A binder for this site had to solve a mixed chemical problem: covering aliphatic and aromatic side chains on the target's helices while accommodating the histidines and charged groups around them. Burying nonpolar surface is generally favorable, but polar groups need partners to replace the water they lose. The target was a type II toxin-antitoxin system death-on-curing family toxin from Corynebacterium, or possibly one domain of it.

Target sequence: MTVKVKAEQIIRINQHLDECVHAVTGPGELESAVNAAFQTMFGRDLNETLEEKAVALLYGVAKAHAFFDGNKRTAWFTFTVFLHLNGLRFTEQISGYQDDMVVDLVEDRVTEDDVIDWIHEQVRLGRVVGL

Starting minibinder, 91 residues: MKELLQKLRNLIRSFFFRVRSYRKGKISKEDFRAYLDIYSDTGRDLLDEYREEVKKNPDDPNRKLRRQFARLIRAFFRIAKRFEKKLKKDD

In silico complex, binder last:
Amino acid sequence: MTVKVKAEQIIRINQHLDECVHAVTGPGELESAVNAAFQTMFGRDLNETLEEKAVALLYGVAKAHAFFDGNKRTAWFTFTVFLHLNGLRFTEQISGYQDDMVVDLVEDRVTEDDVIDWIHEQVRLGRVVGL
Amino acid sequence: MKELLQKLRNLIRSFFFRVRSYRKGKISKEDFRAYLDIYSDTGRDLLDEYREEVKKNPDDPNRKLRRQFARLIRAFFRIAKRFEKKLKKDD
């Protein structure tokens, strides 16, 4: 049973970002991205694991271009909140926005599976822990 | 009821992680406001879920877990409100 992050909450995240013009330009695209991350078919989640859901949110929010500014930072913030609410906590060894990874994901230089692998590696190294 | 209590525990742990980050200067005041807003909203959603469960199962064998949830969610909102007041003062 998963605690979800809603499109309206993601909009509020963007509204709090420093040095950012706070305008929603694609609310429908944002809603679609959120719905896709939690999509079910035949009563089963299409993104089966927590990591799959988290990375689908990261990718979807970053690529939706729903905001005038701060799309990648908003996506990263959403990603980390979702993981924490569902029991995967970043330790102090991972702090701050992972800008290069998010840019690479948005520009299709890495895949969603690559980011999932990154999460699993951080768990192995003790940089991300179960709650 | 066990799942709902686990969700609340995750919320509280995540909230205190962000409080710690803010106190260490690792996240900005505005970032912390964003976390506070989402965690408060999530807390209200969990409270609504709790109320629906109580309504569906009025003769509850899980009375201890319900009391524990109620105590923790009240404490969470009290602390969250304290931070909201602090952040307004610093404006």

The binder presented two helices to the target. The first lay against the target's N-terminus, H84, L85 and L131, and the second ran along the stretch from target K6 to D18, also touching target F77 and V81. Every structure and every effect on binding described here was computed, and none was measured. Each variant carried one change to the parent sequence, meaning the best design up to that point.

The change N10D, in the first helix, greatly reduced predicted binding. The asparagine had hydrogen-bonded to the backbone of target L85 and rested against target L131, whereas the aspartate variant could not be placed reliably on the target. Aspartate has nearly the same shape but lacks the amide hydrogen-bond donor and carries a charge, either of which might have been costly beside the target backbone.

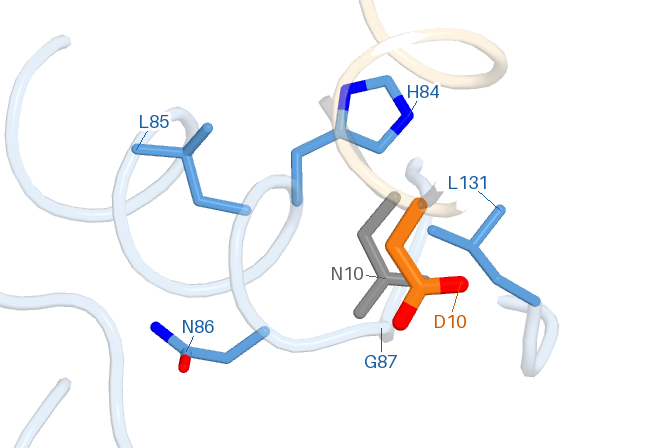
N10D near target L85 and L131, with the old side chain in gray, the new one in orange and target residues in blue. The close-ups each come from a single predicted structure, whose polar contacts are dashed; the text counts only contacts that most of the models share.

With A34Q, in the second helix, the design was predicted to bind far worse. The alanine methyl group had fitted against target H16 and F77, and with glutamine no dependable bound arrangement emerged. The helix probably approached the target too closely here to admit a longer, polar side chain.

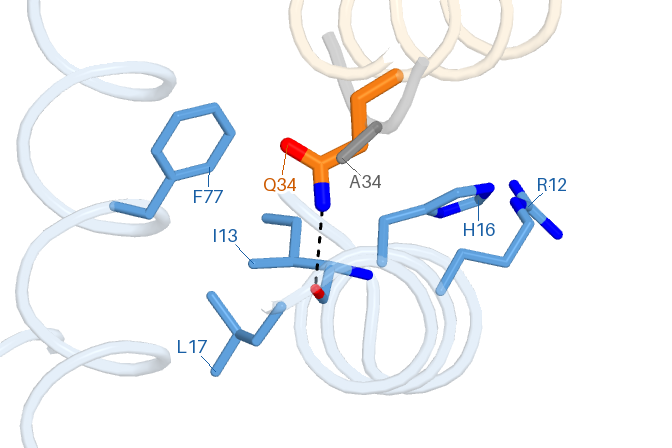
A34Q beside target I13, H16 and F77.

D41N, farther along that helix, was far inferior by the score. The aspartate had formed salt bridges with target K6 and R12 and a hydrogen bond with target Q9, although it also lay near the like charge of target E8. With the neutral amide, the binder's placement became uncertain. Attraction to the basic residues apparently outweighed any repulsion from the glutamate.

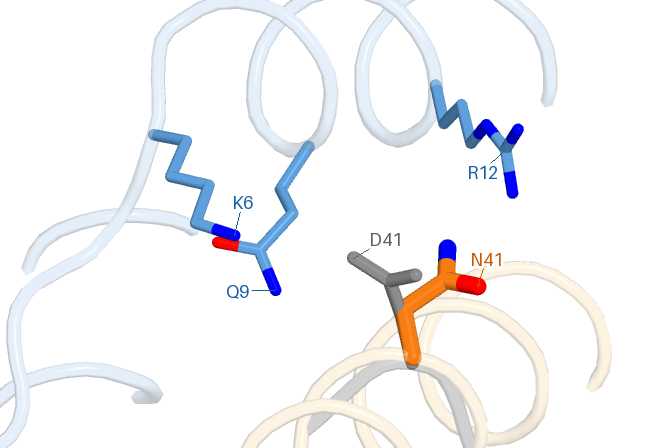
D41N with target K6, Q9 and R12.

The modelled interface deteriorated sharply with Y35F. Both rings at this second-helix position lay against target F77 and V81. Elsewhere, binder E30 shifted from target D18 to H16, and binder A34 and I38 gained contact with target I13 and Q9, respectively. Removing the hydroxyl may have altered the seating of the helix, but the contacts did not explain so large a loss.

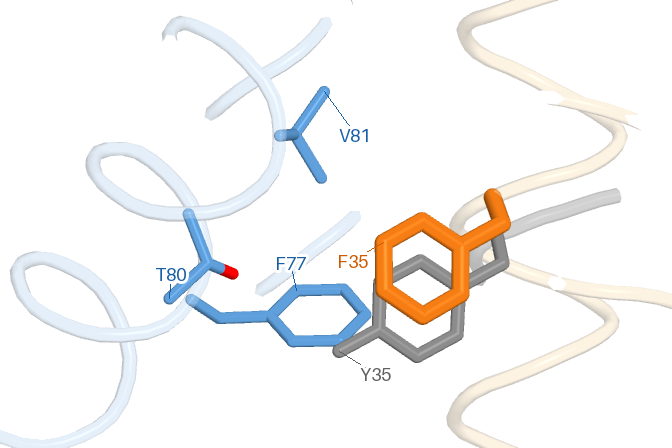
Y35F against target F77, T80 and V81.

D45L reduced predicted binding. In the parent sequence, this second-helix aspartate made a salt bridge with target K6. Leucine still touched the lysine, and binder I38 gained contact with target Q9, but nonpolar contact seemed a poor exchange for the charge pair.

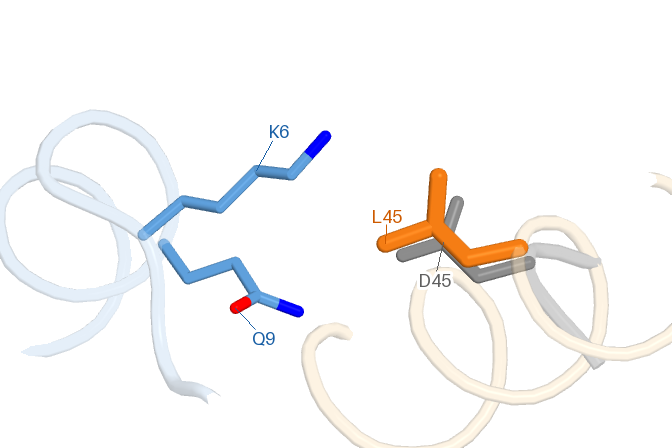
D45L near target K6 and Q9.

A polar replacement at the same position, D45Q, was predicted to bind much worse than the parent sequence. Glutamine likewise lay against target K6 without a salt bridge, and binder I38 again reached target Q9. Together the two variants suggested that the negative charge mattered, although their similar contacts left unexplained why glutamine cost more.

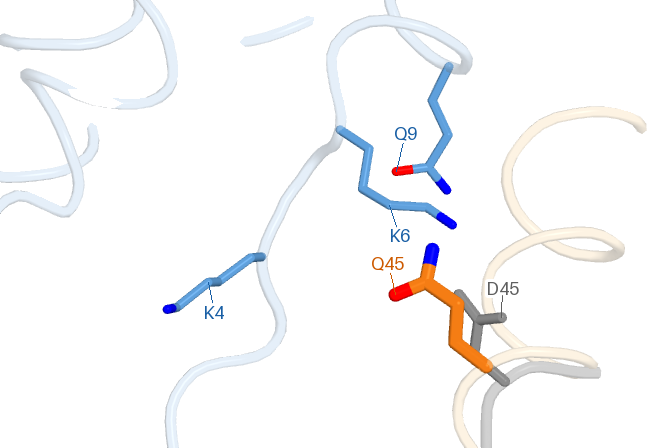
D45Q near target K4, K6 and Q9.

D31N, early in the second helix, improved predicted binding. Aspartate and asparagine both rested on target F77, and a neutral amide is generally easier than a carboxylate to shield from water against an aromatic ring. That offered a plausible reason for the gain. Binder E30 also lost contact with target D18 and binder I38 met target Q9, but both shifts had accompanied a loss with Y35F. D31N was carried forward into the parent sequence.

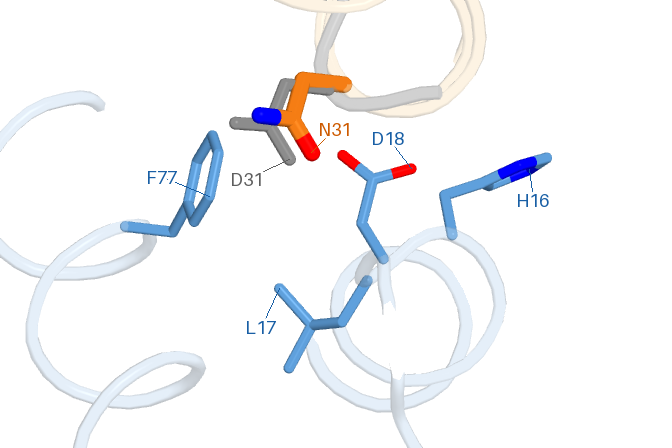
D31N among target H16, L17, D18 and F77.

On this background, I38S was far inferior by the score. From the middle of the second helix, isoleucine had contacted target Q9, I13 and V81, while the serine variant found no well-defined position on the target. A small hydroxyl-bearing side chain presumably could not cover the largely nonpolar patch that the branched hydrocarbon had occupied.

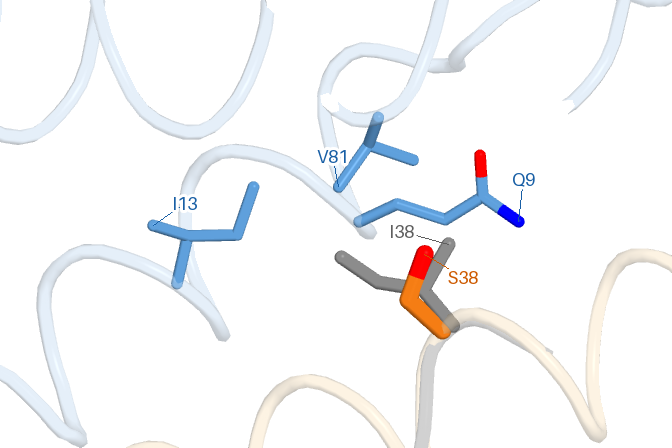
I38S, laid onto the earlier design's pose, with target Q9, I13 and V81.

R18I, in the first helix, left predicted binding essentially unchanged. Arginine had donated a hydrogen bond to target T80, whereas isoleucine only grazed target H84. Binder S14 traded its earlier contacts with that histidine for a hydrogen bond to its backbone, binder K24 lost its salt bridge with target E92, and binder E30 came up against the like-charged target D18. These rearrangements brought no evident net benefit, and arginine was retained.

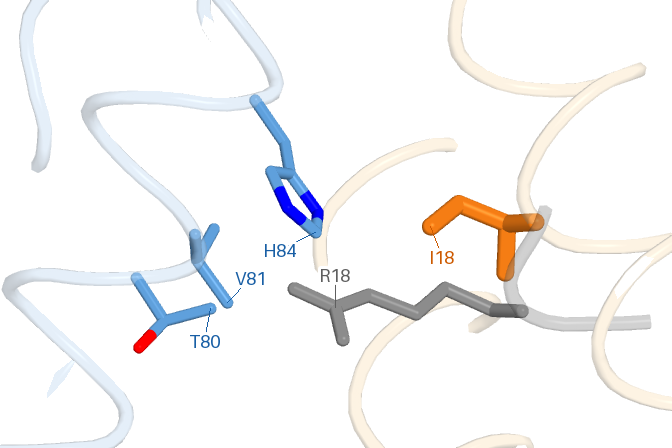
R18I near target T80, V81 and H84.

Predicted binding was severely reduced by Y39R. The tyrosine, on the second helix, had leaned against target L85, and the arginine variant gave no trustworthy complex. A leucine offers nothing to balance a guanidinium charge, so this surface was probably better served by an aromatic ring.

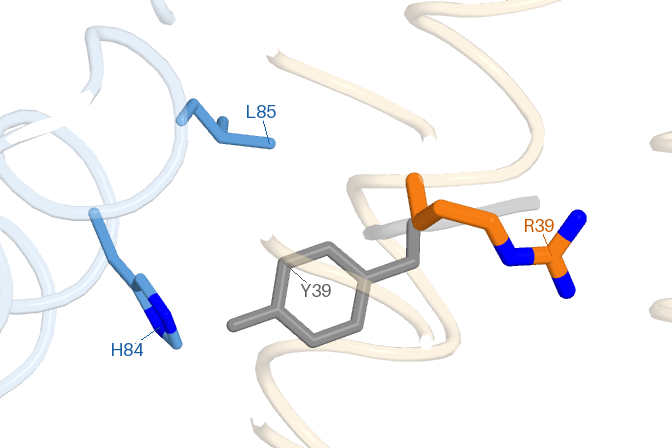
Y39R beside target H84 and L85.

The charge-conserving change R18K was predicted to bind worse. Lysine lay against target H84 in place of arginine's hydrogen bond to target T80. Also lost were the links from binder K24, S28 and R33 to target E92, D18 and H16, respectively. Because isoleucine had been tolerated without the T80 bond, the wider loosening was a likelier cause than the loss of that bond alone.

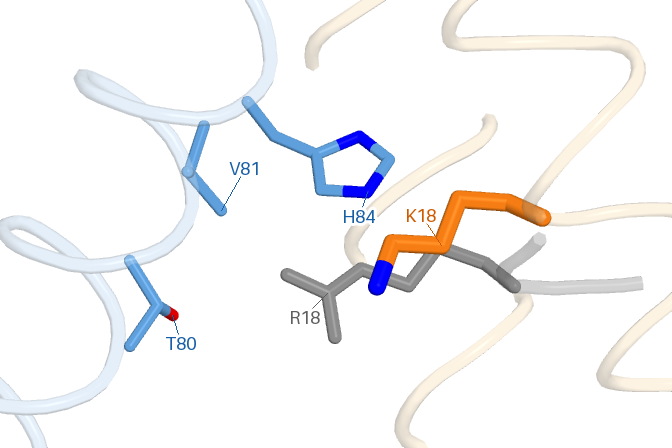
R18K with target T80, V81 and H84.

With K24Y, late in the first helix, the modelled interface deteriorated greatly. Lysine had formed a salt bridge with target E92, while tyrosine kept no consistent contact with the target. The lost charge pair may have contributed, but it had also disappeared in R18I at no clear cost, so it was unlikely to be the whole explanation.

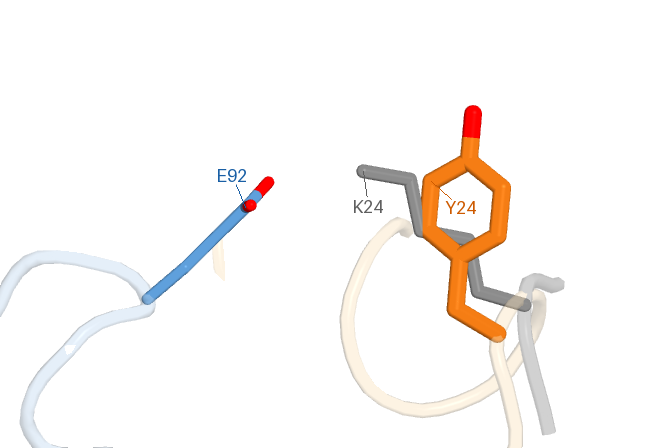
K24Y and target E92.

R33S proved far inferior by the score. The long arginine on the second helix had lain against target H16, which serine scarcely reached. Binder S28 and E30 lost their hydrogen bonds to target D18 and H16, respectively, binder N31 left target F77, and binder E30 drew near the negative charge of target D18. The arginine therefore appeared to help seat this whole end of the helix.

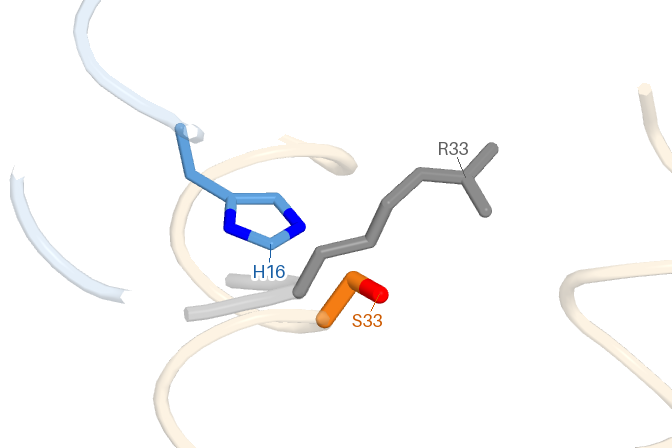
R33S beside target H16.

A34Y greatly reduced predicted binding. Alanine sat against target H16 in the parent sequence, and with tyrosine the binding geometry was no longer predicted with confidence. An aromatic ring can stack on histidine when space allows, but this result, like that for glutamine, suggested that there was little room.

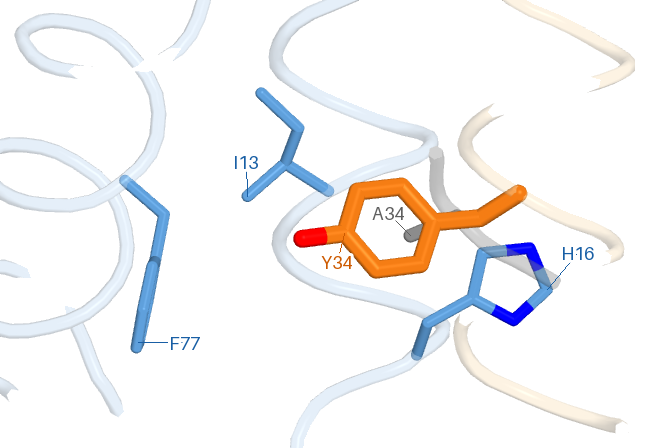
A34Y among target I13, H16 and F77.

The A34P variant was also predicted to bind far worse. Alanine's contact with target H16 again gave way to an uncertain placement. Proline is compact, but it lacks a backbone amide hydrogen and tends to distort helices. The position thus seemed to require both small size and a regular helical backbone.

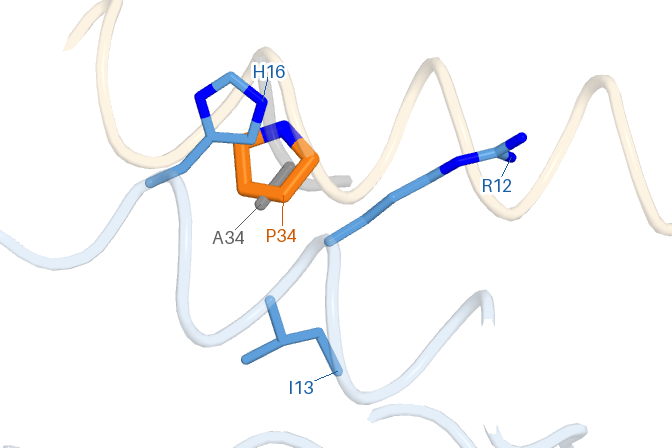
A34P near target R12, I13 and H16.

With D37E, in the second helix, the modelled interface improved. The aspartate had paired with target R12 in the starting design but only brushed it in the current parent sequence. Glutamate, longer by one methylene group, formed a salt bridge with that arginine and both touched and hydrogen-bonded to target H16. Binder D41 gave up its own bridge to target R12, a cost that the extra reach apparently repaid. D37E joined D31N in the parent sequence.

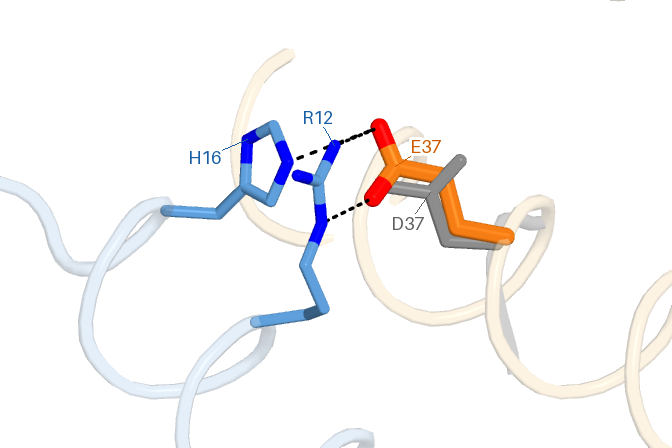
D37E with target R12 and H16.

The charge reversal D41R was much inferior by the score. Aspartate had still held a salt bridge with target K6 and a hydrogen bond with target Q9, and the arginine variant had no reliable docked position. Although a positive charge might have paired with nearby target E8, this result and D41N both suggested that complementing the target's basic residues mattered more.

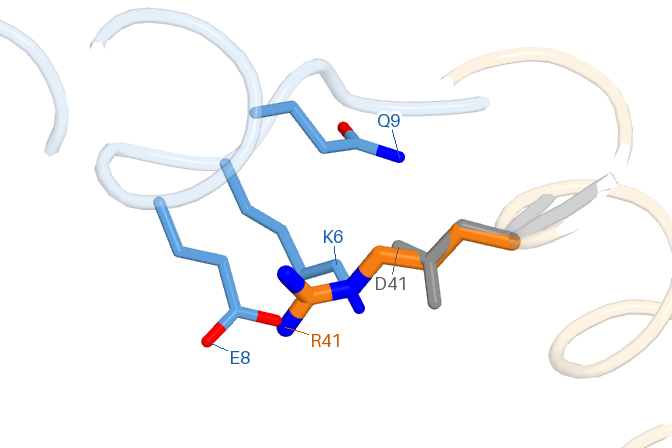
D41R, laid onto the earlier design's pose, with target K6, E8 and Q9.

Y35F, now made alongside D31N and D37E, left predicted binding about the same. Either ring again contacted target F77 and V81. Binder N31 gained a hydrogen bond to the backbone of target H16, binder T42 gained one to target Q9, and binder K24 settled against target E92. Meanwhile binder R18 left target H84, and binder N31 and A34 left target F77. These shifts may have offset one another, and tyrosine was kept. The contrast with the earlier Y35F variant showed how a change's predicted effect could depend on the surrounding sequence.

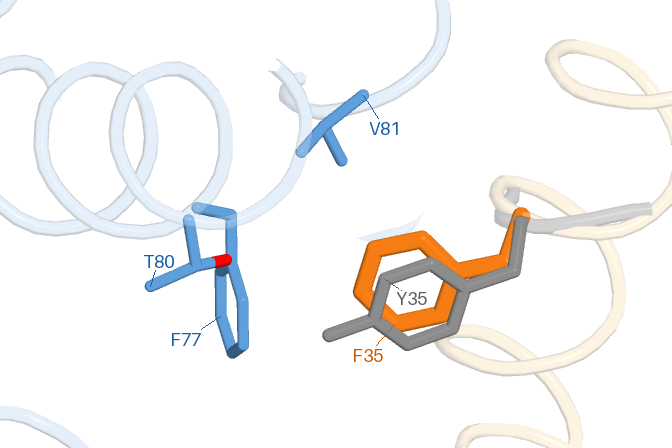
Y35F in the later parent sequence, with target F77, T80 and V81.

E3W, near the binder's N-terminus, was predicted to bind much worse. Glutamate had made only glancing contact with target M1, whereas tryptophan lay more fully against it. The contacts did not account for the loss, and added contact alone was evidently no assurance of a better design.

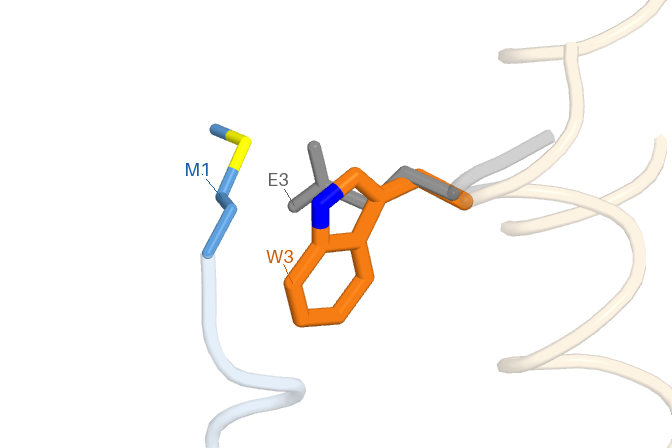
E3W beside target M1.

The best design overall carried D31N and D37E and was predicted to bind far better than the starting design.

Final sequence: MKELLQKLRNLIRSFFFRVRSYRKGKISKENFRAYLEIYSDTGRDLLDEYREEVKKNPDDPNRKLRRQFARLIRAFFRIAKRFEKKLKKDD

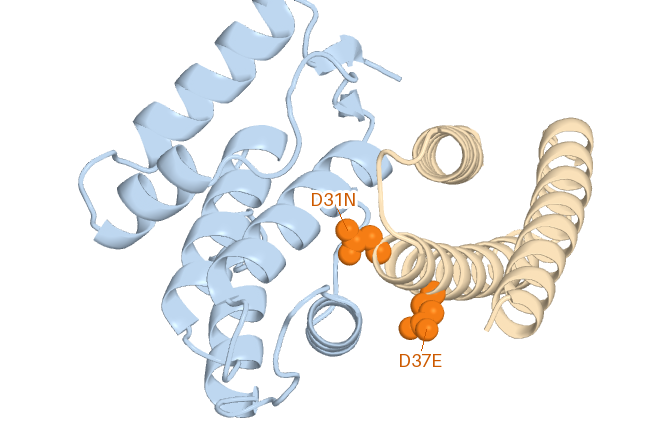
The whole final complex, with the target in pale blue, the binder in pale orange and the side chains changed by D31N and D37E as orange spheres.

The predictions favored a second helix that matched the target's chemistry patch by patch. Binder I38, Y35 and Y39 supplied branched and aromatic side chains for target I13, F77, V81 and L85, with a small alanine at position 34 and a neutral amide at 31 beside the target's phenylalanine. Acidic side chains suited the basic stretch: binder E37 had the length to reach target R12 and H16, while binder D41 and D45 paired with target K6. The long side chain of binder R33 covered target H16. On the first helix, the predictions favored the amide of N10 near target L131 and the lysine at 24 near target E92. Binder R13, S14 and F17 also contributed contacts but were never varied.

The changes to avoid, by these predictions, were bulk or proline at binder position 34, serine at 33 or 38, new charges at 10 or 39, loss of the acids at 41 or 45, and large aromatic groups at 3 or 24. Tolerance elsewhere was conditional, since position 18 accepted isoleucine but not lysine, and position 35 accepted phenylalanine only in the background that carried N31 and E37.